# Reading a minibinder's interface with a Halomonas glycoside hydrolase

The target is a glycoside hydrolase from Halomonas urumqiensis, or possibly one domain of it: MMSHVDNPILEARRLGDPPPGLVREALLAQHDQWAGTPYRLGGTTRRGIDCSALVQQIFSDTFLVDLPRTTGDQVLAGDQVAREELKPGDLVFFRPPGVYRHVGIYVGDGRFFHASTSRGVMISELDNSYWQRYYWQARRTLEPTTLAQRLLASREG

The starting binder has 86 residues: MPLTPEERRALRGLSRRWRRAYRRARAQVLRDGATPEELAEFLSSYVAQARTLEEELGDELTDEEVLNPNTEGKMQKALIRRRAAQ

Modelled complex:
């Protein structure tokens, strides 16, 4: 149609883009509901939850997406994402020494939402020396626009 | 580097093999430059998971598995399977 002219109204309608930050704000709201829930290996409830169960629960509740139950299966989901290309909703994985692999949900601004083994459900920073040291990889299970669309669909009932 | 008083208290309830495995992982965490706060967080994490694994899976774990307890999440899977069968 028009080769040199962008019509903002037509471009907005064609792209169908959800509002920016929608996924991030939904994840932060979920964090507010779960914050302080204690960590329990193998746990799945508000009385105690492990890192991969939290990720699974949040994706189910927020996006109607079913992720695998364990960290070991979640790390195989979707496509690998470079750390520099993280977007809210991407999964971040860590391999500290000791008894566990760890996973959280990136929420933007270098932060991730997770069930900390020592502090329960919280937001932590990727550039914290501990988490940066043991950072392993990241996975994008669904594109951000798809997550946003699923979120909007879940709200419509 | 000697165990802190906090570490000595927390490890009191663990079996000998878990205390040995803890010391090994701790040595790596300290070589990696852990701060006292990071070490405290590592301790809390380790003890909670080790107690759960020993209590629920202990007779099924070899000492080698305790030294390498969560490669690829196999112990997490075993724990989940055990609880589902109850």

The target's site is largely loops, including Y39 to G43, P96 to R101 and S116 to S118, with a helical edge from S129 to Y134. The binder faces it mainly through helices 2, 3 and 5. All structures and binding outcomes here are computed, not measured. Each step modifies the reference, meaning the best design so far, and is compared with it.

## Helix 3, helix 5 and their surroundings

Binder S45, in helix 3, hydrogen-bonds to target T117, while loop residue N70 grazes target V99, Y100 and R101. Could S45->D + N70->E weaken the interaction?

Yes, it is predicted to. D45 hydrogen-bonds to target T117 and S118, and E70 pairs with target R101, but binder Y46 leaves target G98. The added polar contacts look favorable and do not explain the loss.

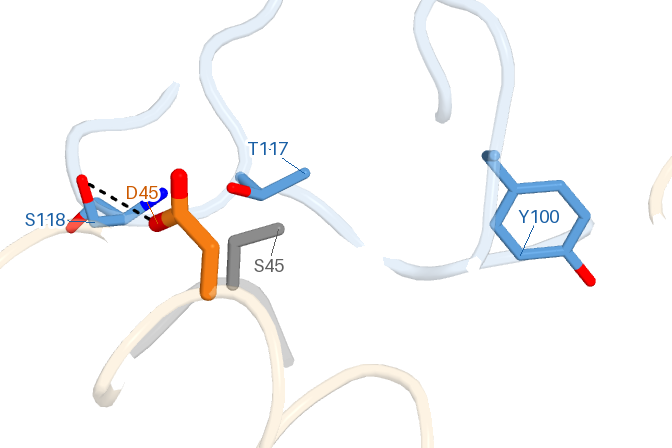
S45->D beside target Y100, T117 and S118, with the old side chain gray, the new one orange and target residues blue. Throughout, dashed lines are the polar contacts of just the one model drawn; some don't hold up in repeat predictions, and the text doesn't count them.

In helix 5, binder I80 rests against target R69. Does I80->V make a better binder?

No, a worse one by prediction. Valine still touches target R69, while binder Y46 loses target G98. The shorter side chain may cover the arginine's hydrocarbon stem less well.

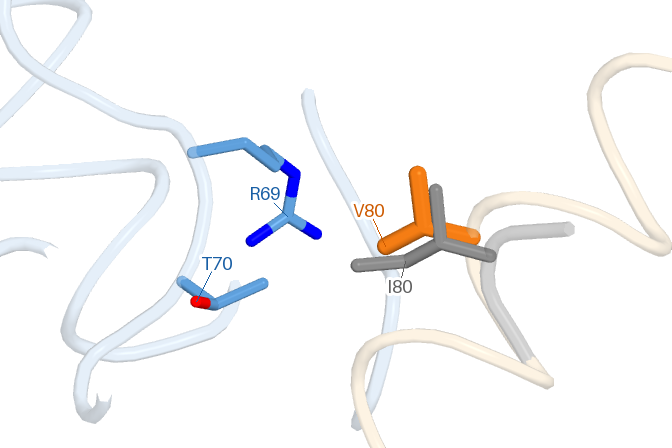
I80->V with target R69 and T70.

Binder A25, in helix 2, skims target P97 and G98. K77, in helix 5, lies against target T70 and forms a salt bridge with D73. Will A25->M + K77->Y engage the target more strongly?

No, less strongly in the model. M25 meets target G98, and Y77 hydrogen-bonds to target T70 and D73. Losing the charge pair could be costly, as could extra bulk at 25.

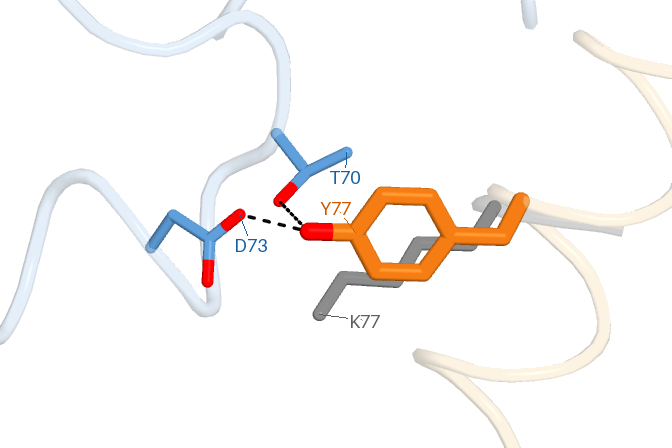
K77->Y with target T70 and D73.

Binder E56, in helix 3, sits loosely by target R40, and E72, in helix 5, by target G72 and R101. Should I expect E56->A + E72->K to leave binding intact, or change it?

Expect a large change for the worse, with no reliable placement of the binder. Removing acids and adding a lysine near target arginines plausibly spoils the charge match.

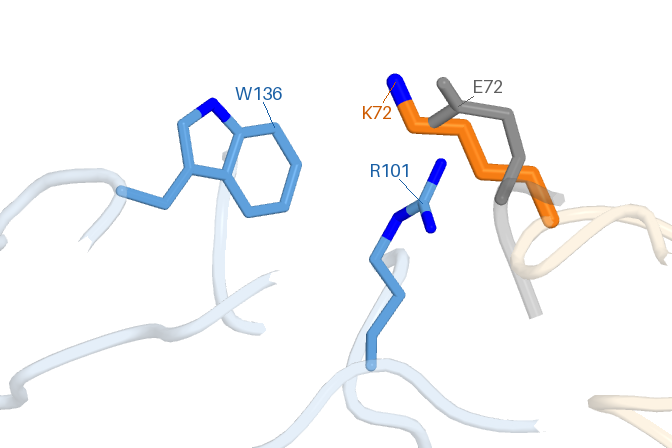
E72->K near target R101 and W136, with the variant superimposed on the earlier pose.

## Helix 2 and the turn into helix 3

Binder A25 only brushes target P97 and G98, as E56 does target R40. Which direction does affinity move with A25->R + E56->D?

Downward, the prediction says. R25 reaches target G98, but D56 holds no steady contact, and binder Q28 and D32 lose packing on target P97 and Y134, respectively. Arginine may displace helix 2, or aspartate may be too short.

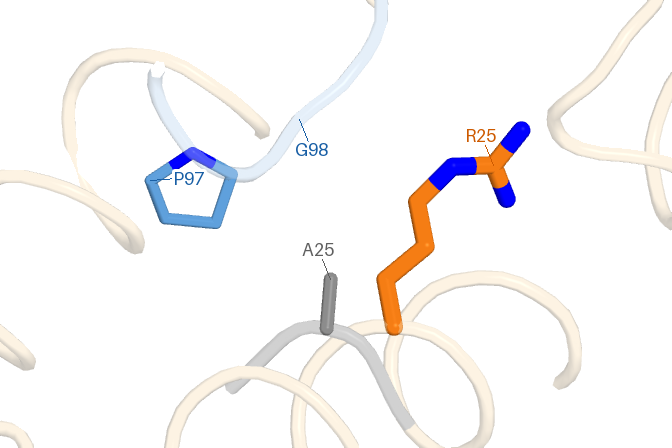
A25->R with target P97 and G98.

Binder D32, in helix 2, hydrogen-bonds to target R133 and Y134 and packs against both. Q49, in helix 3, lies on target V99 and Y100. Could D32->E + Q49->S weaken the interaction?

Yes, weaker binding is predicted. E32 keeps the hydrogen bonds without the packing, and S49 retains only target Y100. Either length change could loosen the fit.

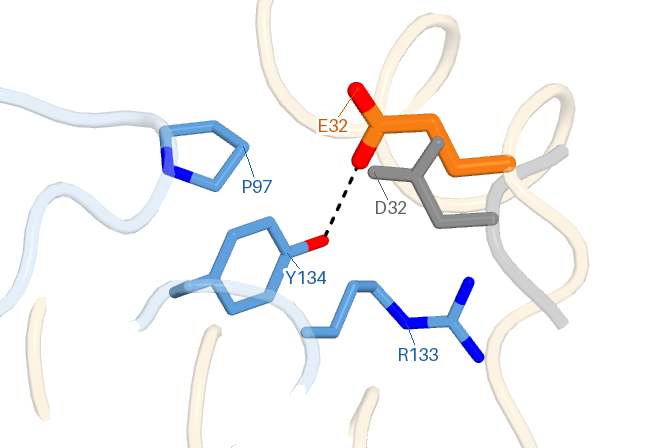
D32->E with target P97, R133 and Y134.

Binder A34, in the loop between helices 2 and 3, has little contact with target R133. Does A34->G make a better binder?

Yes, by prediction it does, and this becomes the reference. G34 is just as peripheral, but binder F42 now meets target G98 in place of Y46, and Q76 reaches target Y100. Glycine's backbone freedom may let the helices settle differently.

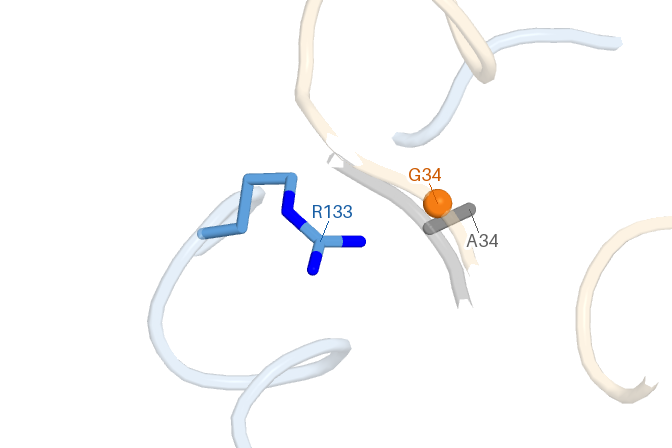
A34->G beside target R133.

In this reference, binder E41 of helix 3 lies near target S118 and R119, hardly touching them. Will E41->K engage the target more strongly?

No, less strongly as modelled. Lysine puts a positive charge beside target R119, so repulsion is the likely cause. Even a marginal contact can be sensitive to charge.

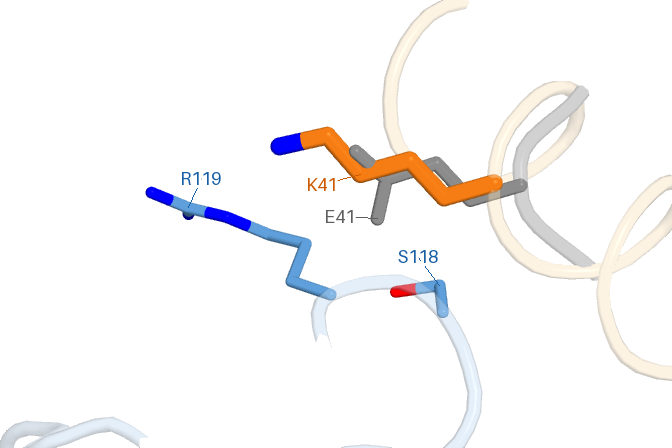
E41->K with target S118 and R119.

Binder E38, early in helix 3, hydrogen-bonds to target S129, packs on Y130 and pairs with R133. Binder N70 grazes target R101. Should I expect E38->D + N70->E to leave binding intact, or change it?

Expect a change for the better; both substitutions join the reference. D38 keeps those contacts, adding packing on target S129 and a hydrogen bond to the Y130 backbone. E70 touches target G98. The shorter acid may draw helix 3 closer, though neither substitution is tested alone.

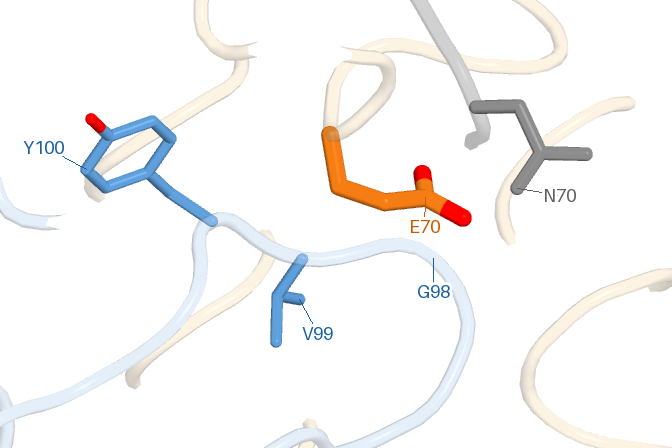
N70->E with target G98, V99 and Y100, the old binder superimposed on the new pose.

## Helix 3 and the target's proline loop

Binder F42, in helix 3, packs against target V99 and Y130, while A25 skims target P97 and G98. Which direction does affinity move with A25->W + F42->M?

Sharply downward, by prediction. W25 lies on target P97 and G98, but M42 loses the phenylalanine's contacts, and binder S44 gives up its hydrogen bonds to target T117. The missing ring, the added bulk or both may unseat helix 3.

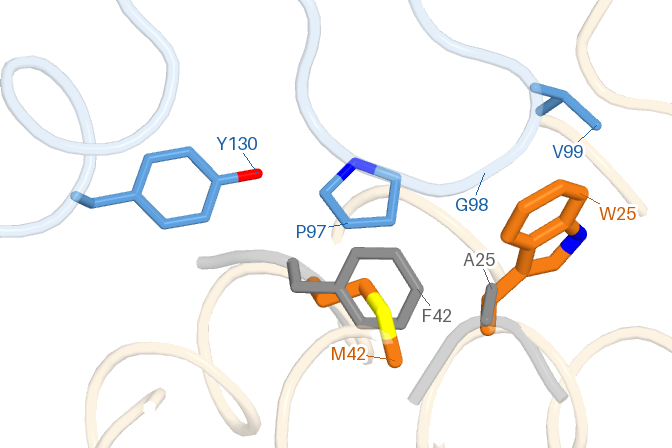
A25->W + F42->M with target P97, G98, V99 and Y130.

Along helix 3, binder S45 touches target V99 and hydrogen-bonds to T117, and binder L53 rests on target L41. Could S45->D + L53->Q weaken the interaction?

Unlikely; it is predicted to strengthen it, and both substitutions enter the reference. D45 hydrogen-bonds to target T117 and Y130, while Q53 keeps target L41 and adds a hydrogen bond to Y100. Both tyrosine hydroxyls plausibly welcome polar partners. S45->D also appeared in the losing first step, so its value may depend on the accompanying residues.

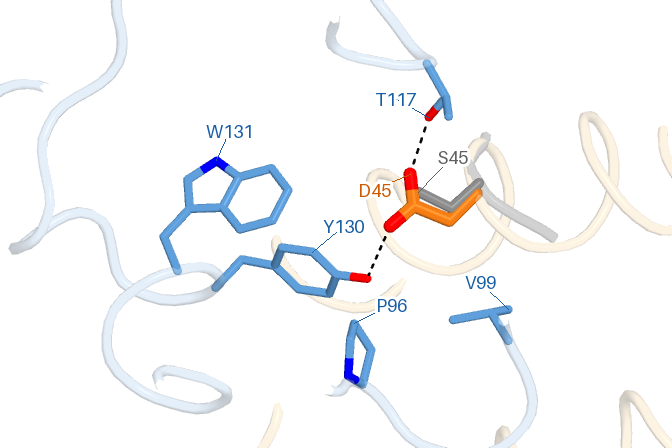
S45->D with target P96, V99, T117, Y130 and W131.

Binder F42 still lies on target V99 and Y130, with A25 near target P97 and G98. Does A25->I + F42->H make a better binder?

No, a far worse one in the prediction, without a trustworthy bound arrangement. Polar histidine may suit this hydrophobic patch poorly. Every enlargement at 25 has also lost, though always alongside another substitution.

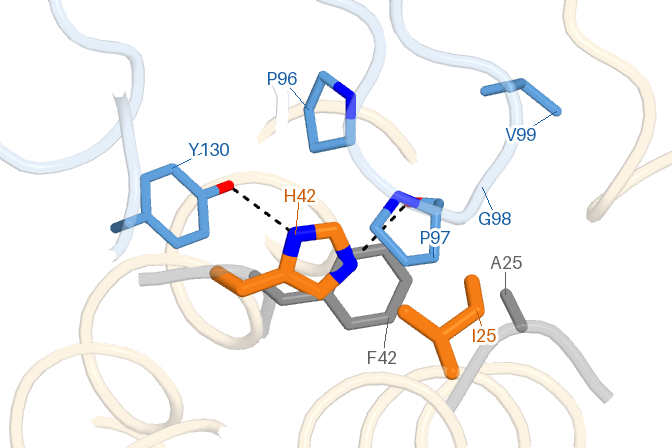
F42->H + A25->I with target P96, P97, G98, V99 and Y130.

Binder D45 hydrogen-bonds to target T117 and Y130, and binder Q53 contacts target L41 and Y100. Will D45->E + Q53->E engage the target more strongly?

No, about as strongly by prediction, so the reference stays. E45 still hydrogen-bonds to target Y130 and E53 to target Y100, although E53 leaves target L41. Preserving the tyrosine hydrogen bonds may matter more than exact length or charge.

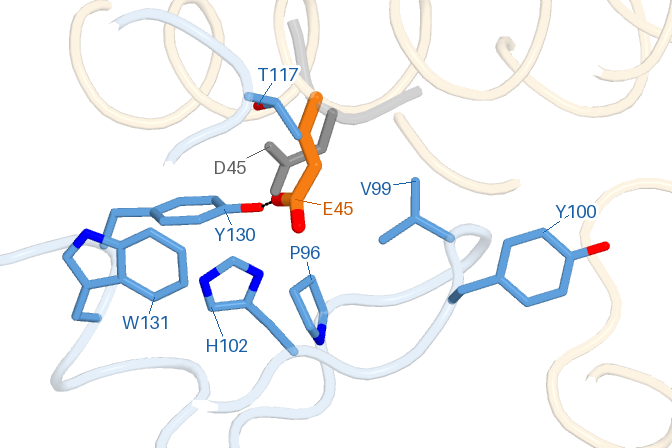
D45->E with target P96, V99, Y100, H102, T117, Y130 and W131.

## The flanking contacts of helices 2 and 5

Binder E70 now forms a salt bridge with target R101, and L79, in helix 5, packs on target L41. Should I expect E70->R + L79->P to leave binding intact, or change it?

Expect it to become much worse. R70 scarcely reaches target R101, and P79 makes no lasting contact. The charge pair is gone, and proline probably distorts the helix as well.

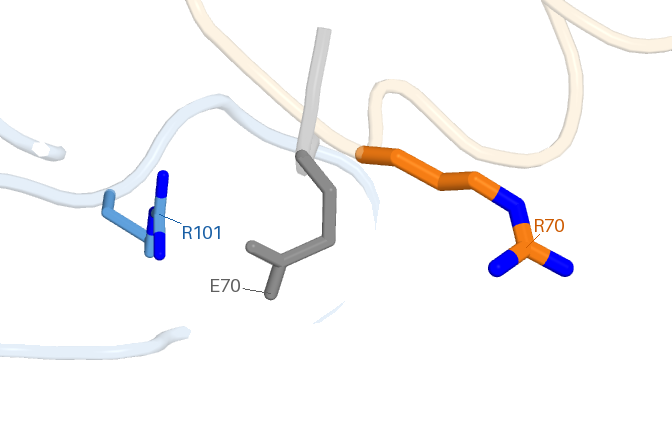
E70->R beside target R101.

Binder D32 hydrogen-bonds to target R133 and Y134, while E70 pairs with target R101. Which direction does affinity move with D32->Q + E70->I?

Steeply downward in the model, which finds no dependable way to seat the binder. Both substitutions remove an acid near a target arginine, likely weakening electrostatic attraction, but their shares cannot be separated.

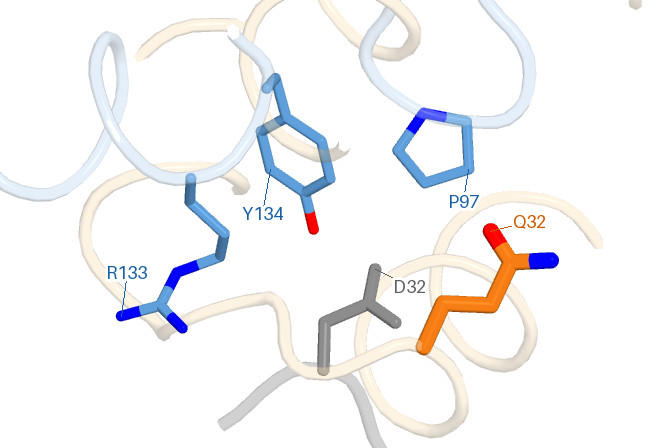
D32->Q near target P97, R133 and Y134, with the variant superimposed on the earlier pose.

Binder V29, in helix 2, sits against target P97. Could V29->M weaken the interaction?

Yes, greatly, according to the prediction. M29 keeps target P97 and extends to Y130 and Y134, but binder D32 loses target Y134, and S44 its hydrogen bond to target T117. The longer side chain seems to crowd out more useful contacts.

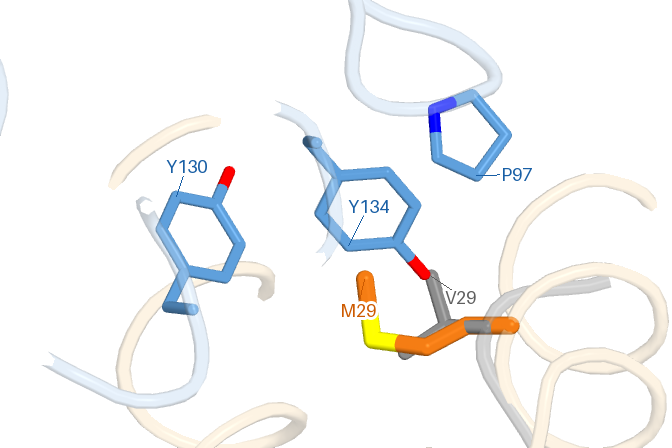
V29->M with target P97, Y130 and Y134.

Binder Q76, in helix 5, hydrogen-bonds to target D50 and R69. Does Q76->E make a better binder?

No, it is predicted to be far worse. E76 shifts to target T70 and T71, and binder S44 and D45 lose hydrogen bonds at target T117. Glutamine can donate a hydrogen bond to target D50, whereas glutamate probably repels it.

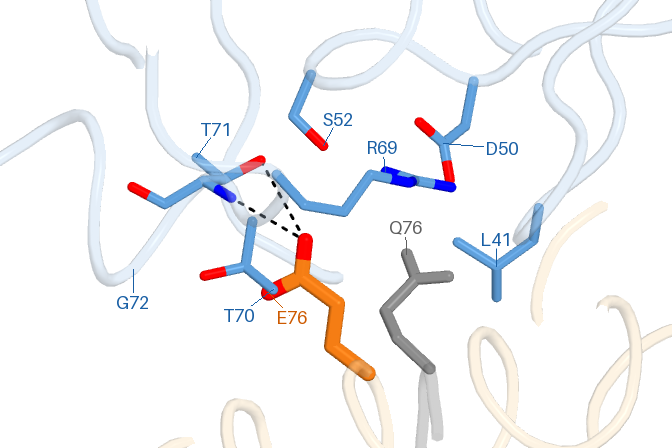
Q76->E with target L41, D50, S52, R69, T70, T71 and G72.

## What the target wants

The best design carries A34->G + E38->D + S45->D + L53->Q + N70->E. It has a confidently modelled interface and is predicted to bind far better than the start.

Its sequence is: MPLTPEERRALRGLSRRWRRAYRRARAQVLRDGGTPEDLAEFLSDYVAQARTQEEELGDELTDEEVLNPETEGKMQKALIRRRAAQ

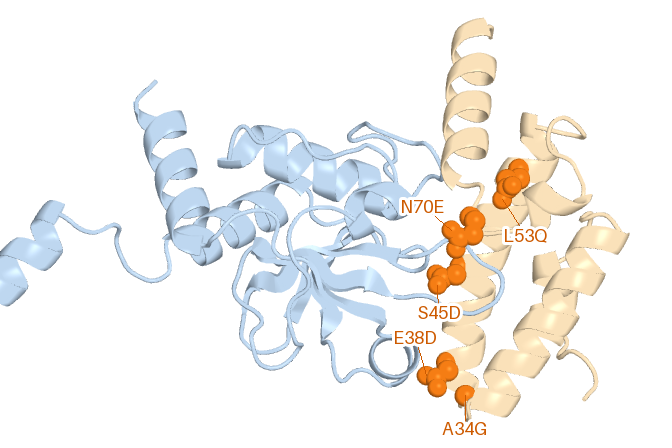
The final complex, with the target pale blue, the binder pale orange and side chains that differ from the start as orange spheres.

The predictions favor a binder centered on helix 3, with aromatic F42 against target V99 and Y130, S44 at target T117 and S118, an acid at 45 reaching target Y130, and glutamine or glutamate at 53 meeting target Y100. Around it, they favor binder acids near target arginines: D32 and D38 by R133, E41 by R119, E56 by R40, and E70 and E72 by R101. Much of this evidence comes from paired substitutions.

Single substitutions support compact V29 on target P97, flexible G34 in the turn, neutral Q76 at target D50, and isoleucine over valine at 80. Binder L79 supplies hydrophobic packing on target L41.

The predictions disfavor positive charge beside target arginines, an acid facing target D50, a long side chain at 29 and, less certainly, bulk at 25 or proline in helix 5. New contacts offer little when they displace the hydrogen bonds holding helices 2 and 3 against the target.